# Mutating a nanobody against a bacterial DUF4242 protein

The starting design is a 115-residue nanobody (VHH) set against a bacterial DUF4242 domain-containing protein, reaching a helix and the neighbouring loops mainly through its CDR2. Every structure and outcome here is an in silico prediction from a model's assessment of the interface, and none has been measured.

Target sequence: MPRYVVERDLPDAGKLSSSDLQGISQKSCDVLEQLGPKVQWVESYVTDDKVYCVYISPDETLIRKHAELGEFPVTSIKEVKTIIDPTTAE

Starting nanobody: EVQLVESGGGLVQAGESLRLSCAASGSTSDIIEMGWYRQPPGKQREGVAAIYSSGFAMYAESVKGRFAISKANAKNTVYLQMNSLRPEDTAVYYCKVLIGKKSYWGQGTQVTVSS

Backbone model:
Amino acid sequence: MPRYVVERDLPDAGKLSSSDLQGISQKSCDVLEQLGPKVQWVESYVTDDKVYCVYISPDETLIRKHAELGEFPVTSIKEVKTIIDPTTAE
Amino acid sequence: EVQLVESGGGLVQAGESLRLSCAASGSTSDIIEMGWYRQPPGKQREGVAAIYSSGFAMYAESVKGRFAISKANAKNTVYLQMNSLRPEDTAVYYCKVLIGKKSYWGQGTQVTVSS
């Protein structure tokens, strides 16, 4: 099943408290439960003003629906074609 | 146990404003999120705005710049100021609060915007 990276512009995301992140994360989980098991949230990387989210989904339609239902901004959605790491050099 | 009391809905003309309020009572220590959702006629419930414990707010793209969420921590009350209302804003509006892992929902208040 395809993997996607979603870029989100969220000003001051790096200043969110653990309580804020708990609330945002719970909202994401509630929406994913509503959408069903075909879309799975893997992890998100929170930076100063951007959040990069990783999903496994059959297509990007469910990822956009997740964003609409949860009030999550979407700057771009990119399908992961391959994953590389240091072992790829071997 | 948590009880939510919503008020402020009604019928207005396009371009007018309404202010919704929702007061939470009961076991309300540790409110993490307060927010507003709406269900337009024949459509799925959608998020409108949310405010988190630090005051950080998020908005649906369709309401950015027109709606403003705020809270009064001492009263455990969340407000939604709705300006420049459009017919497509017509919906039942629901208050939601998150405490721990449990969400509590209000009964909903009807907002109708006529042209």

Numbering runs sequentially along each chain, without an antibody numbering scheme.

In CDR2, the nanobody's Y52 lies across the target's helical residues D20, G23 and I24 and hydrogen-bonds to its K27. Next door, S53 hydrogen-bonds to the target's S19 and D20, while S54 bonds to D20 through both backbone and side chain. Further along, F56 rests against the target's L10 and L16, and M58 against its L10, I24 and F72.

From CDR1, I32 touches the target's Q22, and E33 forms a salt bridge with its K27. L98 in CDR3 leans on the target's Q26, and the backbones of framework residues V48 and A49 hydrogen-bond to its E71.

Each round makes one mutation in the nanobody and compares the result with the reference, the best design so far.

## Round 1: Y52→N

Y52→N ranks far lower than the starting design. Tyrosine covers the target's D20, G23 and I24 and reaches K27, whereas with asparagine the model finds no convincing way to place the nanobody. Glycine has no side chain, so G23 leaves a flat spot on the helix that suits a ring. A short, polar amide probably cannot cover it.

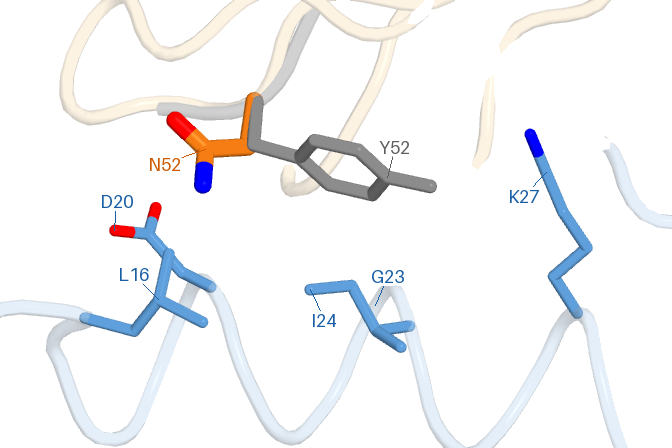
Y52→N overlaid on the reference pose near the target's D20, G23, I24 and K27, with the old side chain in gray, the new one in orange and target residues in blue. Only one of the repeated predictions is pictured each time, with dashes for its possible hydrogen bonds; the discussion ignores those that don't recur across predictions.

## Round 2: S54→L

Predicted binding is reduced by S54→L, also in CDR2. Serine hydrogen-bonds to the target's D20 with its hydroxyl as well as its backbone, and the leucine variant has no dependable pose. The likely cost is replacing a small hydrogen-bond donor with a larger, greasy group beside a carboxylate.

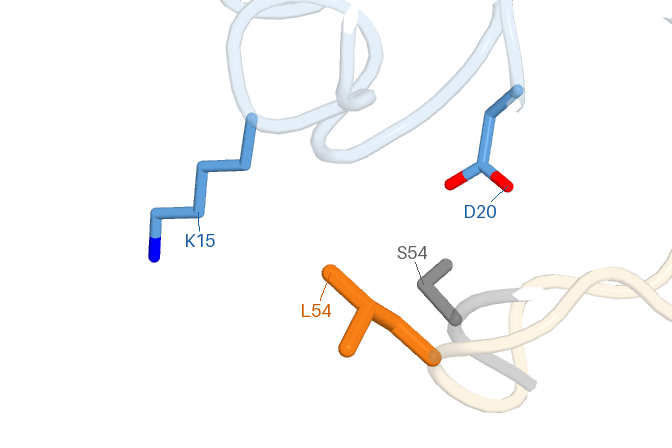
S54→L beside the target's K15 and D20.

## Round 3: Y52→F

With Y52→F, predicted binding is essentially unchanged. The ring still lies over the target's G23 and I24, though the D20 contact and the hydrogen bond to K27 are gone. Elsewhere, the nanobody's Y37 picks up a hydrogen bond to K27, and its G47 makes a backbone-to-backbone bond with the target's L69.

Set beside asparagine, this suggests that the ring matters more than the hydroxyl, although the new bonds may be compensating. The reference keeps Y52.

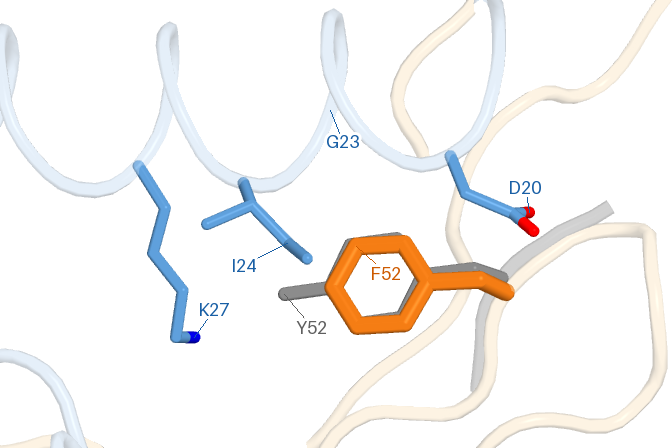
Y52→F with the target's D20, G23, I24 and K27.

## Round 4: M58→W

M58→W is a much poorer predicted binder. In the reference, this CDR2 methionine nestles among the target's L10, I24 and F72, a hydrophobic cluster where loops meet the helix. With tryptophan, the placement of the nanobody becomes uncertain. Both residues are hydrophobic, so shape is the likelier problem: methionine can bend to fit, while an indole is broad and rigid.

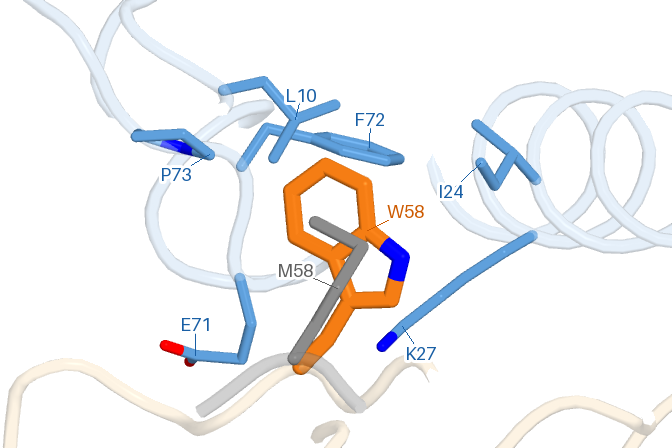
M58→W among the target's L10, I24, K27, E71 and F72.

## Round 5: S54→T

S54→T ranks about level with the reference. Threonine keeps a side-chain hydrogen bond to the target's D20 and also rests against it, but the backbone bond is lost. The nanobody's S53 lets go of the target's S19, while its G47 and G100 gain backbone hydrogen bonds to the target's L69 and Q22, respectively.

Unlike leucine, threonine preserves a hydroxyl close to the main chain, which may be why it is tolerated. S54 stays.

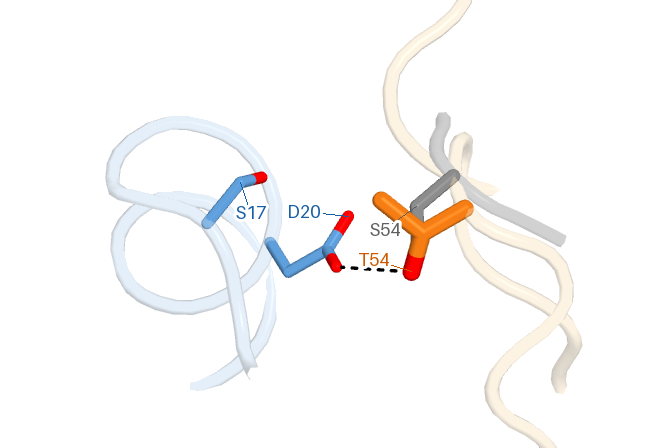
S54→T next to the target's S17 and D20.

## Round 6: S53→Y

S53→Y ranks higher than the starting design. This CDR2 serine hydrogen-bonds to the target's S19 and D20. Tyrosine instead lays its ring against S19 and holds D20 through its backbone. Small polar groups at a protein surface compete with water for their partners, so covering part of the helix with a ring may be worth more than the serine's bonding. The Y53 design becomes the reference.

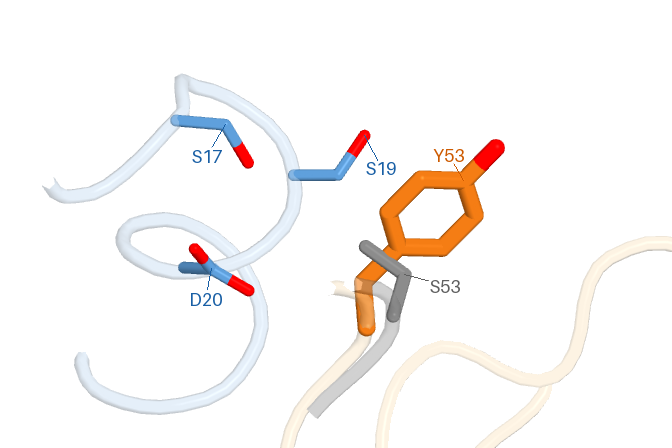
S53→Y alongside the target's S17, S19 and D20.

## Round 7: S54→F

Predicted binding is sharply reduced when S54→F is added to the new reference. Serine's backbone and side-chain bonds to the target's D20 give way to a complex that the model cannot settle. Like leucine, phenylalanine brings bulk and nothing to donate to the carboxylate. A ring that helps at one position need not help at the next.

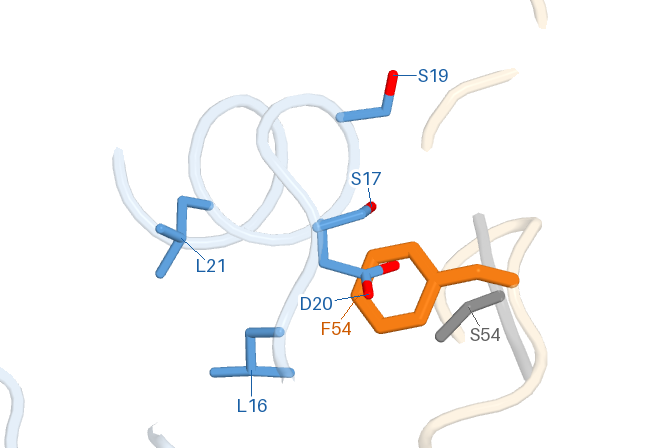
S54→F superimposed on the reference pose, near the target's L16, S17, S19 and D20.

## Round 8: Y52→K

Y52→K ranks far below the reference. The tyrosine's contacts with the target's D20, G23, I24 and K27 are replaced by no reliable arrangement at all. Lysine could in principle pair with D20, but it also brings a positive charge towards K27. Its thin, flexible chain is probably a poor substitute for a flat ring.

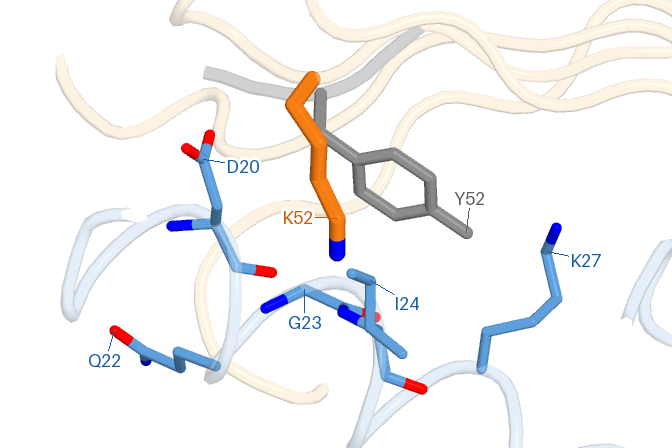
Y52→K placed on the reference pose, with the target's D20, Q22, G23, I24 and K27.

## Round 9: S54→N

S54→N makes a much poorer predicted binder. Asparagine can donate hydrogen bonds, yet the model loses confidence in the complex that serine helps tie to the target's D20. Polarity alone does not seem to be enough. Serine and threonine both carry a hydroxyl on the first side-chain carbon, whereas asparagine holds its donor further out, perhaps too far for this spacing.

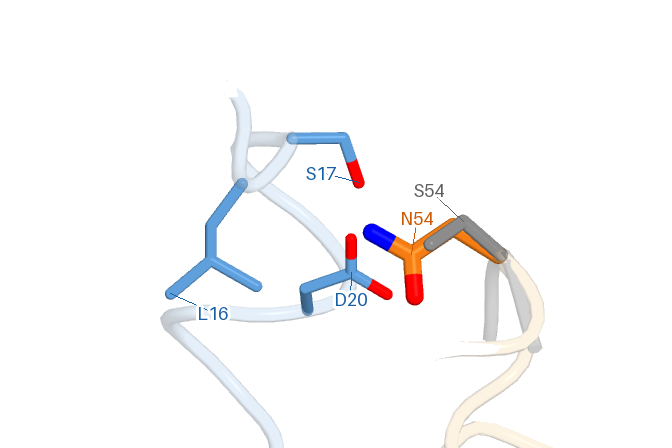
S54→N overlaid on the reference pose by the target's L16, S17 and D20.

## Round 10: Y53→H

Y53→H ranks lower. Tyrosine sits against the target's S19 and bonds to D20 through its backbone, while histidine only grazes the two. Its smaller, more polar ring apparently covers this part of the helix less well, so being aromatic is not sufficient.

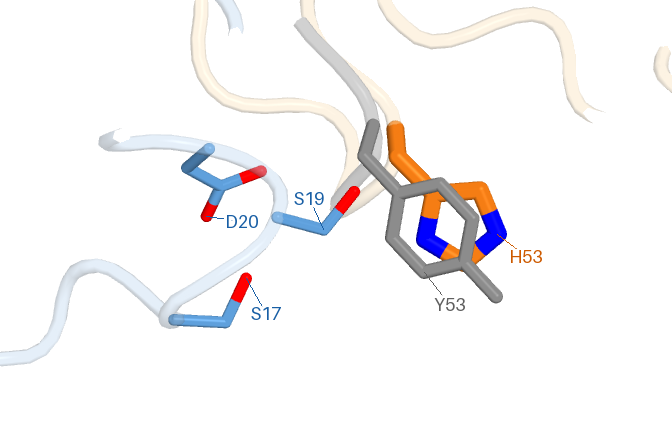
Y53→H near the target's S17, S19 and D20.

## Round 11: Y53→E

With Y53→E, predicted binding is reduced. Glutamate makes a hydrogen bond to the target's S19, but the ring contact and the backbone bond to D20 disappear. As with the original serine, bonding to S19 appears less useful than covering it. A negative charge near D20 may add a penalty.

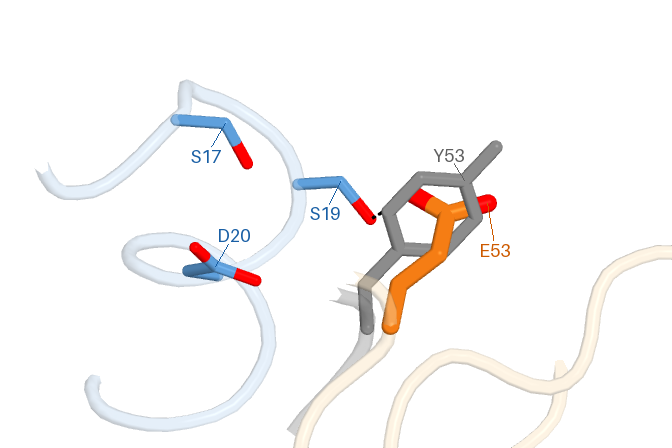
Y53→E with the target's S17, S19 and D20.

## Round 12: I32→V

In CDR1, I32→V leaves predicted binding about the same. Isoleucine touches the target's Q22 and G23 in the current reference, and valine, one carbon smaller, keeps only G23. This suggests that isoleucine's contact with Q22 contributes little. The reference retains I32.

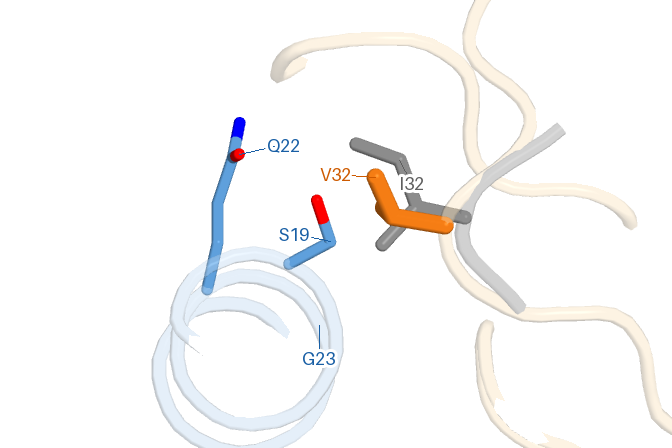
I32→V facing the target's S19, Q22 and G23.

## Round 13: L98→W

The CDR3 mutation L98→W ranks much lower. Leucine rests against the target's Q26, but the tryptophan variant yields no trustworthy pose. There may be too little room between CDR3 and the helix for an indole, although without a pose that remains a guess.

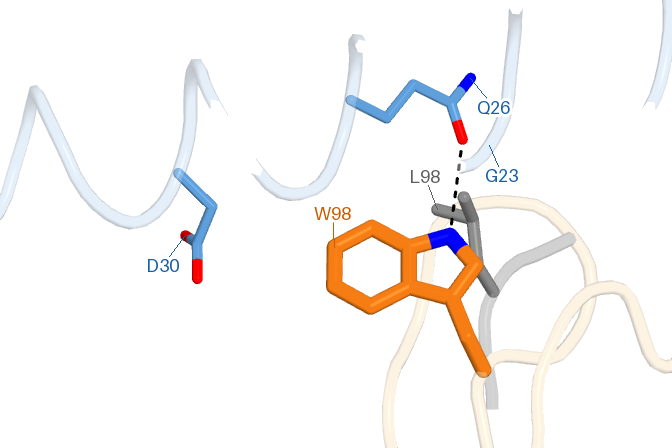
L98→W by the target's G23, Q26 and D30.

## Round 14: Y52→D

Y52→D greatly reduces predicted binding. Tyrosine spans the helix from the target's D20 to K27, and with aspartate the docking is unresolved. An acid might attract K27, but this one is short, risks repelling D20 and offers little to G23 and I24. Asparagine, lysine and aspartate differ in charge and fare alike, which points to the missing ring as the shared cause.

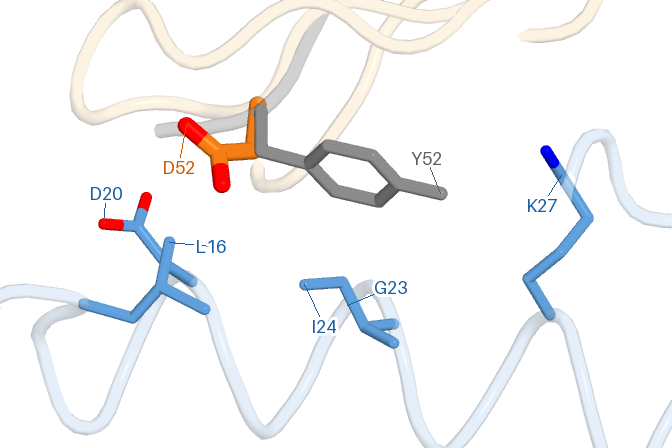
Y52→D superimposed on the reference pose, with the target's L16, D20, G23, I24 and K27.

## Round 15: Y53→W

Y53→W is a far poorer predicted binder. Tyrosine fits against the target's S19 with its backbone bonded to D20, whereas tryptophan leaves the model unsure where the nanobody sits. Taken with histidine, this suggests a narrow preference in size and shape, with the fused rings perhaps too wide.

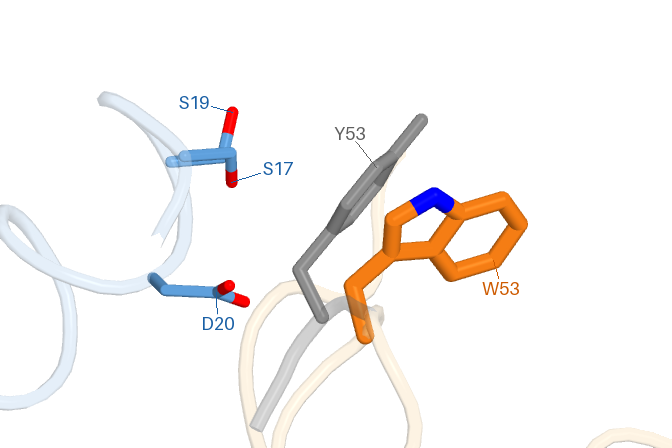
Y53→W beside the target's S17, S19 and D20.

## Round 16: F56→Y

Predicted binding is improved by F56→Y in CDR2. Phenylalanine lies against the target's loop residues L10 and L16. Tyrosine keeps both, adds contact with P11 and hydrogen-bonds to the P11 backbone. Loops often leave backbone carbonyls exposed, and the added hydroxyl seems to use one without giving up any hydrophobic contact. The reference now carries Y53 and Y56.

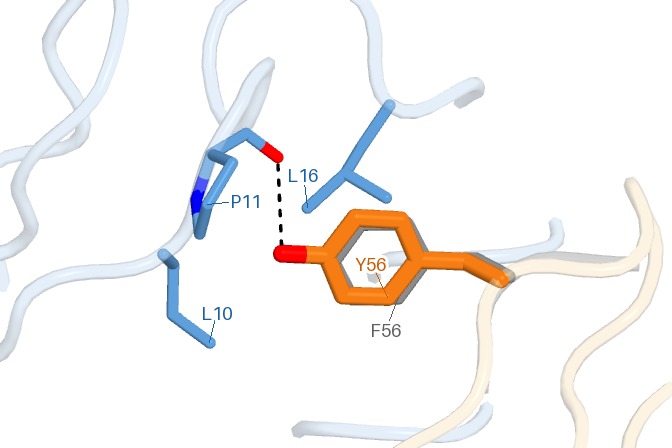
F56→Y against the target's L10, P11 and L16.

## Round 17: I32→L

I32→L gives a better predicted binder. Leucine touches the same target residues as isoleucine, Q22 and G23, so its own contacts do not explain the gain. Around it, the nanobody's Y53 now rests on the target's D20 as Y52 comes away from it, and L98 extends to G23.

Isoleucine and valine both branch next to the backbone, while leucine branches one carbon further out, which may let its neighbours settle more snugly. L32 joins Y53 and Y56 in the reference.

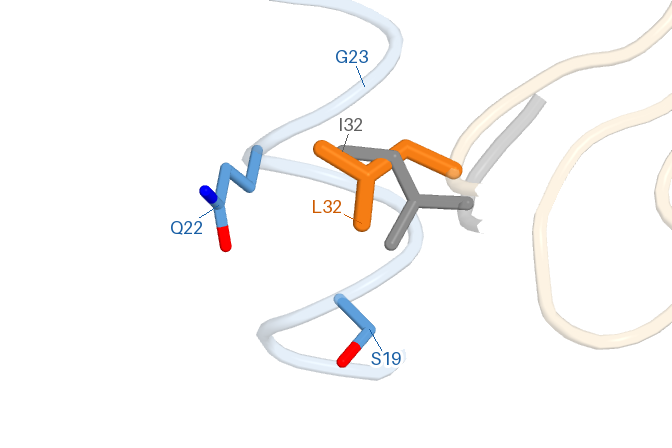
I32→L near the target's S19, Q22 and G23.

## Round 18: K96→E

K96→E, in CDR3, ranks about the same as the reference. The lysine only brushes the target's K27, and glutamate makes no consistent contact with the target. Reversing a charge near K27 looks attractive on paper, but no salt bridge forms, probably because the position is too peripheral. K96 is kept.

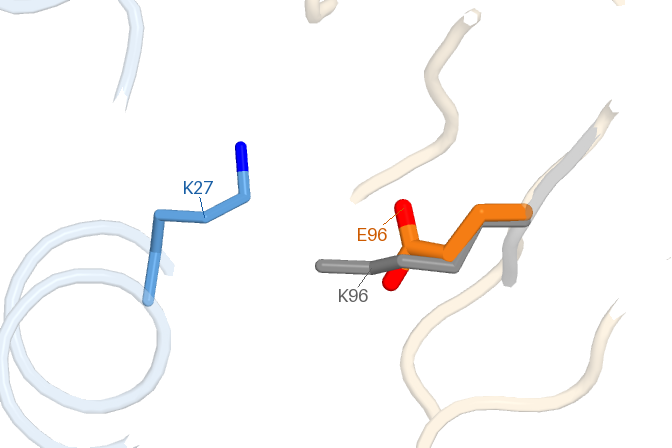
K96→E and the target's K27.

## Round 19: A50→I

A50→I, in CDR2, ranks far lower. Alanine makes only glancing contact with the target's K27 and E71. Isoleucine presses against K27, and the nanobody's Y37 gains a hydrogen bond to that lysine. However, the nanobody loses the salt bridge from E33 to K27, the backbone bond from V48 to E71 and the contact between L32 and G23.

The larger side chain seems to crowd K27 and disturb the interactions around it. The reference keeps A50.

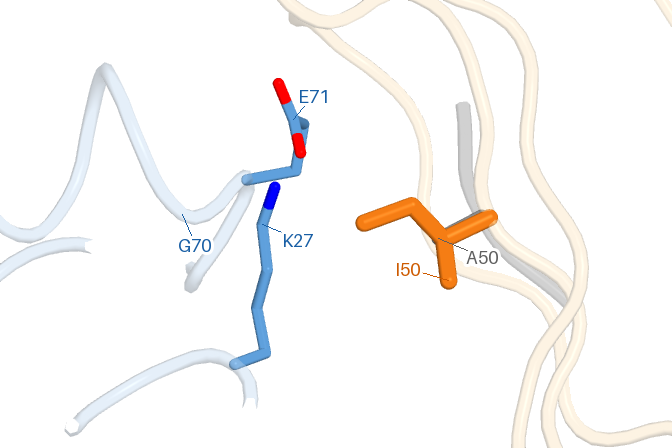
A50→I among the target's K27, G70 and E71.

## The best design

The best design combines S53→Y, F56→Y and I32→L. It ranks far higher than the start, and its predicted interface is confident.

Final nanobody: EVQLVESGGGLVQAGESLRLSCAASGSTSDILEMGWYRQPPGKQREGVAAIYYSGYAMYAESVKGRFAISKANAKNTVYLQMNSLRPEDTAVYYCKVLIGKKSYWGQGTQVTVSS

In this model, the nanobody's Y52 covers the target's G23 and I24 without the earlier hydrogen bond to K27, and K101 joins L98 against the target's Q26. The nanobody's E33 keeps its salt bridge to K27, though it also lies close to the like-charged E71 of the target.

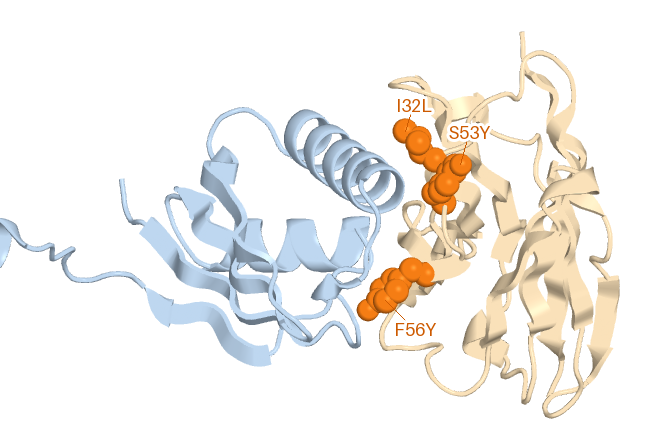
The whole final complex, with the target in pale blue, the nanobody in pale orange and the side chains that differ from the start as orange spheres.

## What this target wants from a binder

The predictions favor an interface built around CDR2. Position 52 needs a flat ring, tyrosine or phenylalanine, over the target's G23 and I24. Position 53 does best with tyrosine against S19 and D20, and position 54 with serine or threonine offering a hydroxyl to D20. On the target's loops, tyrosine at 56 combines hydrophobic contact with a bond to the P11 backbone, and flexible methionine at 58 suits the cluster of L10, I24 and F72.

Around that core, the models favor leucine at 32 against the target's Q22 and G23, and leucine over tryptophan at 98. A small residue at 50 appears to preserve the bonds from the nanobody's E33 and V48 to the target's K27 and E71. Reversing the charge at 96 makes little difference.

The predictions argue against small polar or charged replacements at 52, histidine or glutamate at 53, larger side chains without a hydroxyl at 54, isoleucine at 50, and tryptophan at 53, 58 or 98. On this surface, they favor a close match in shape over added bulk or charge.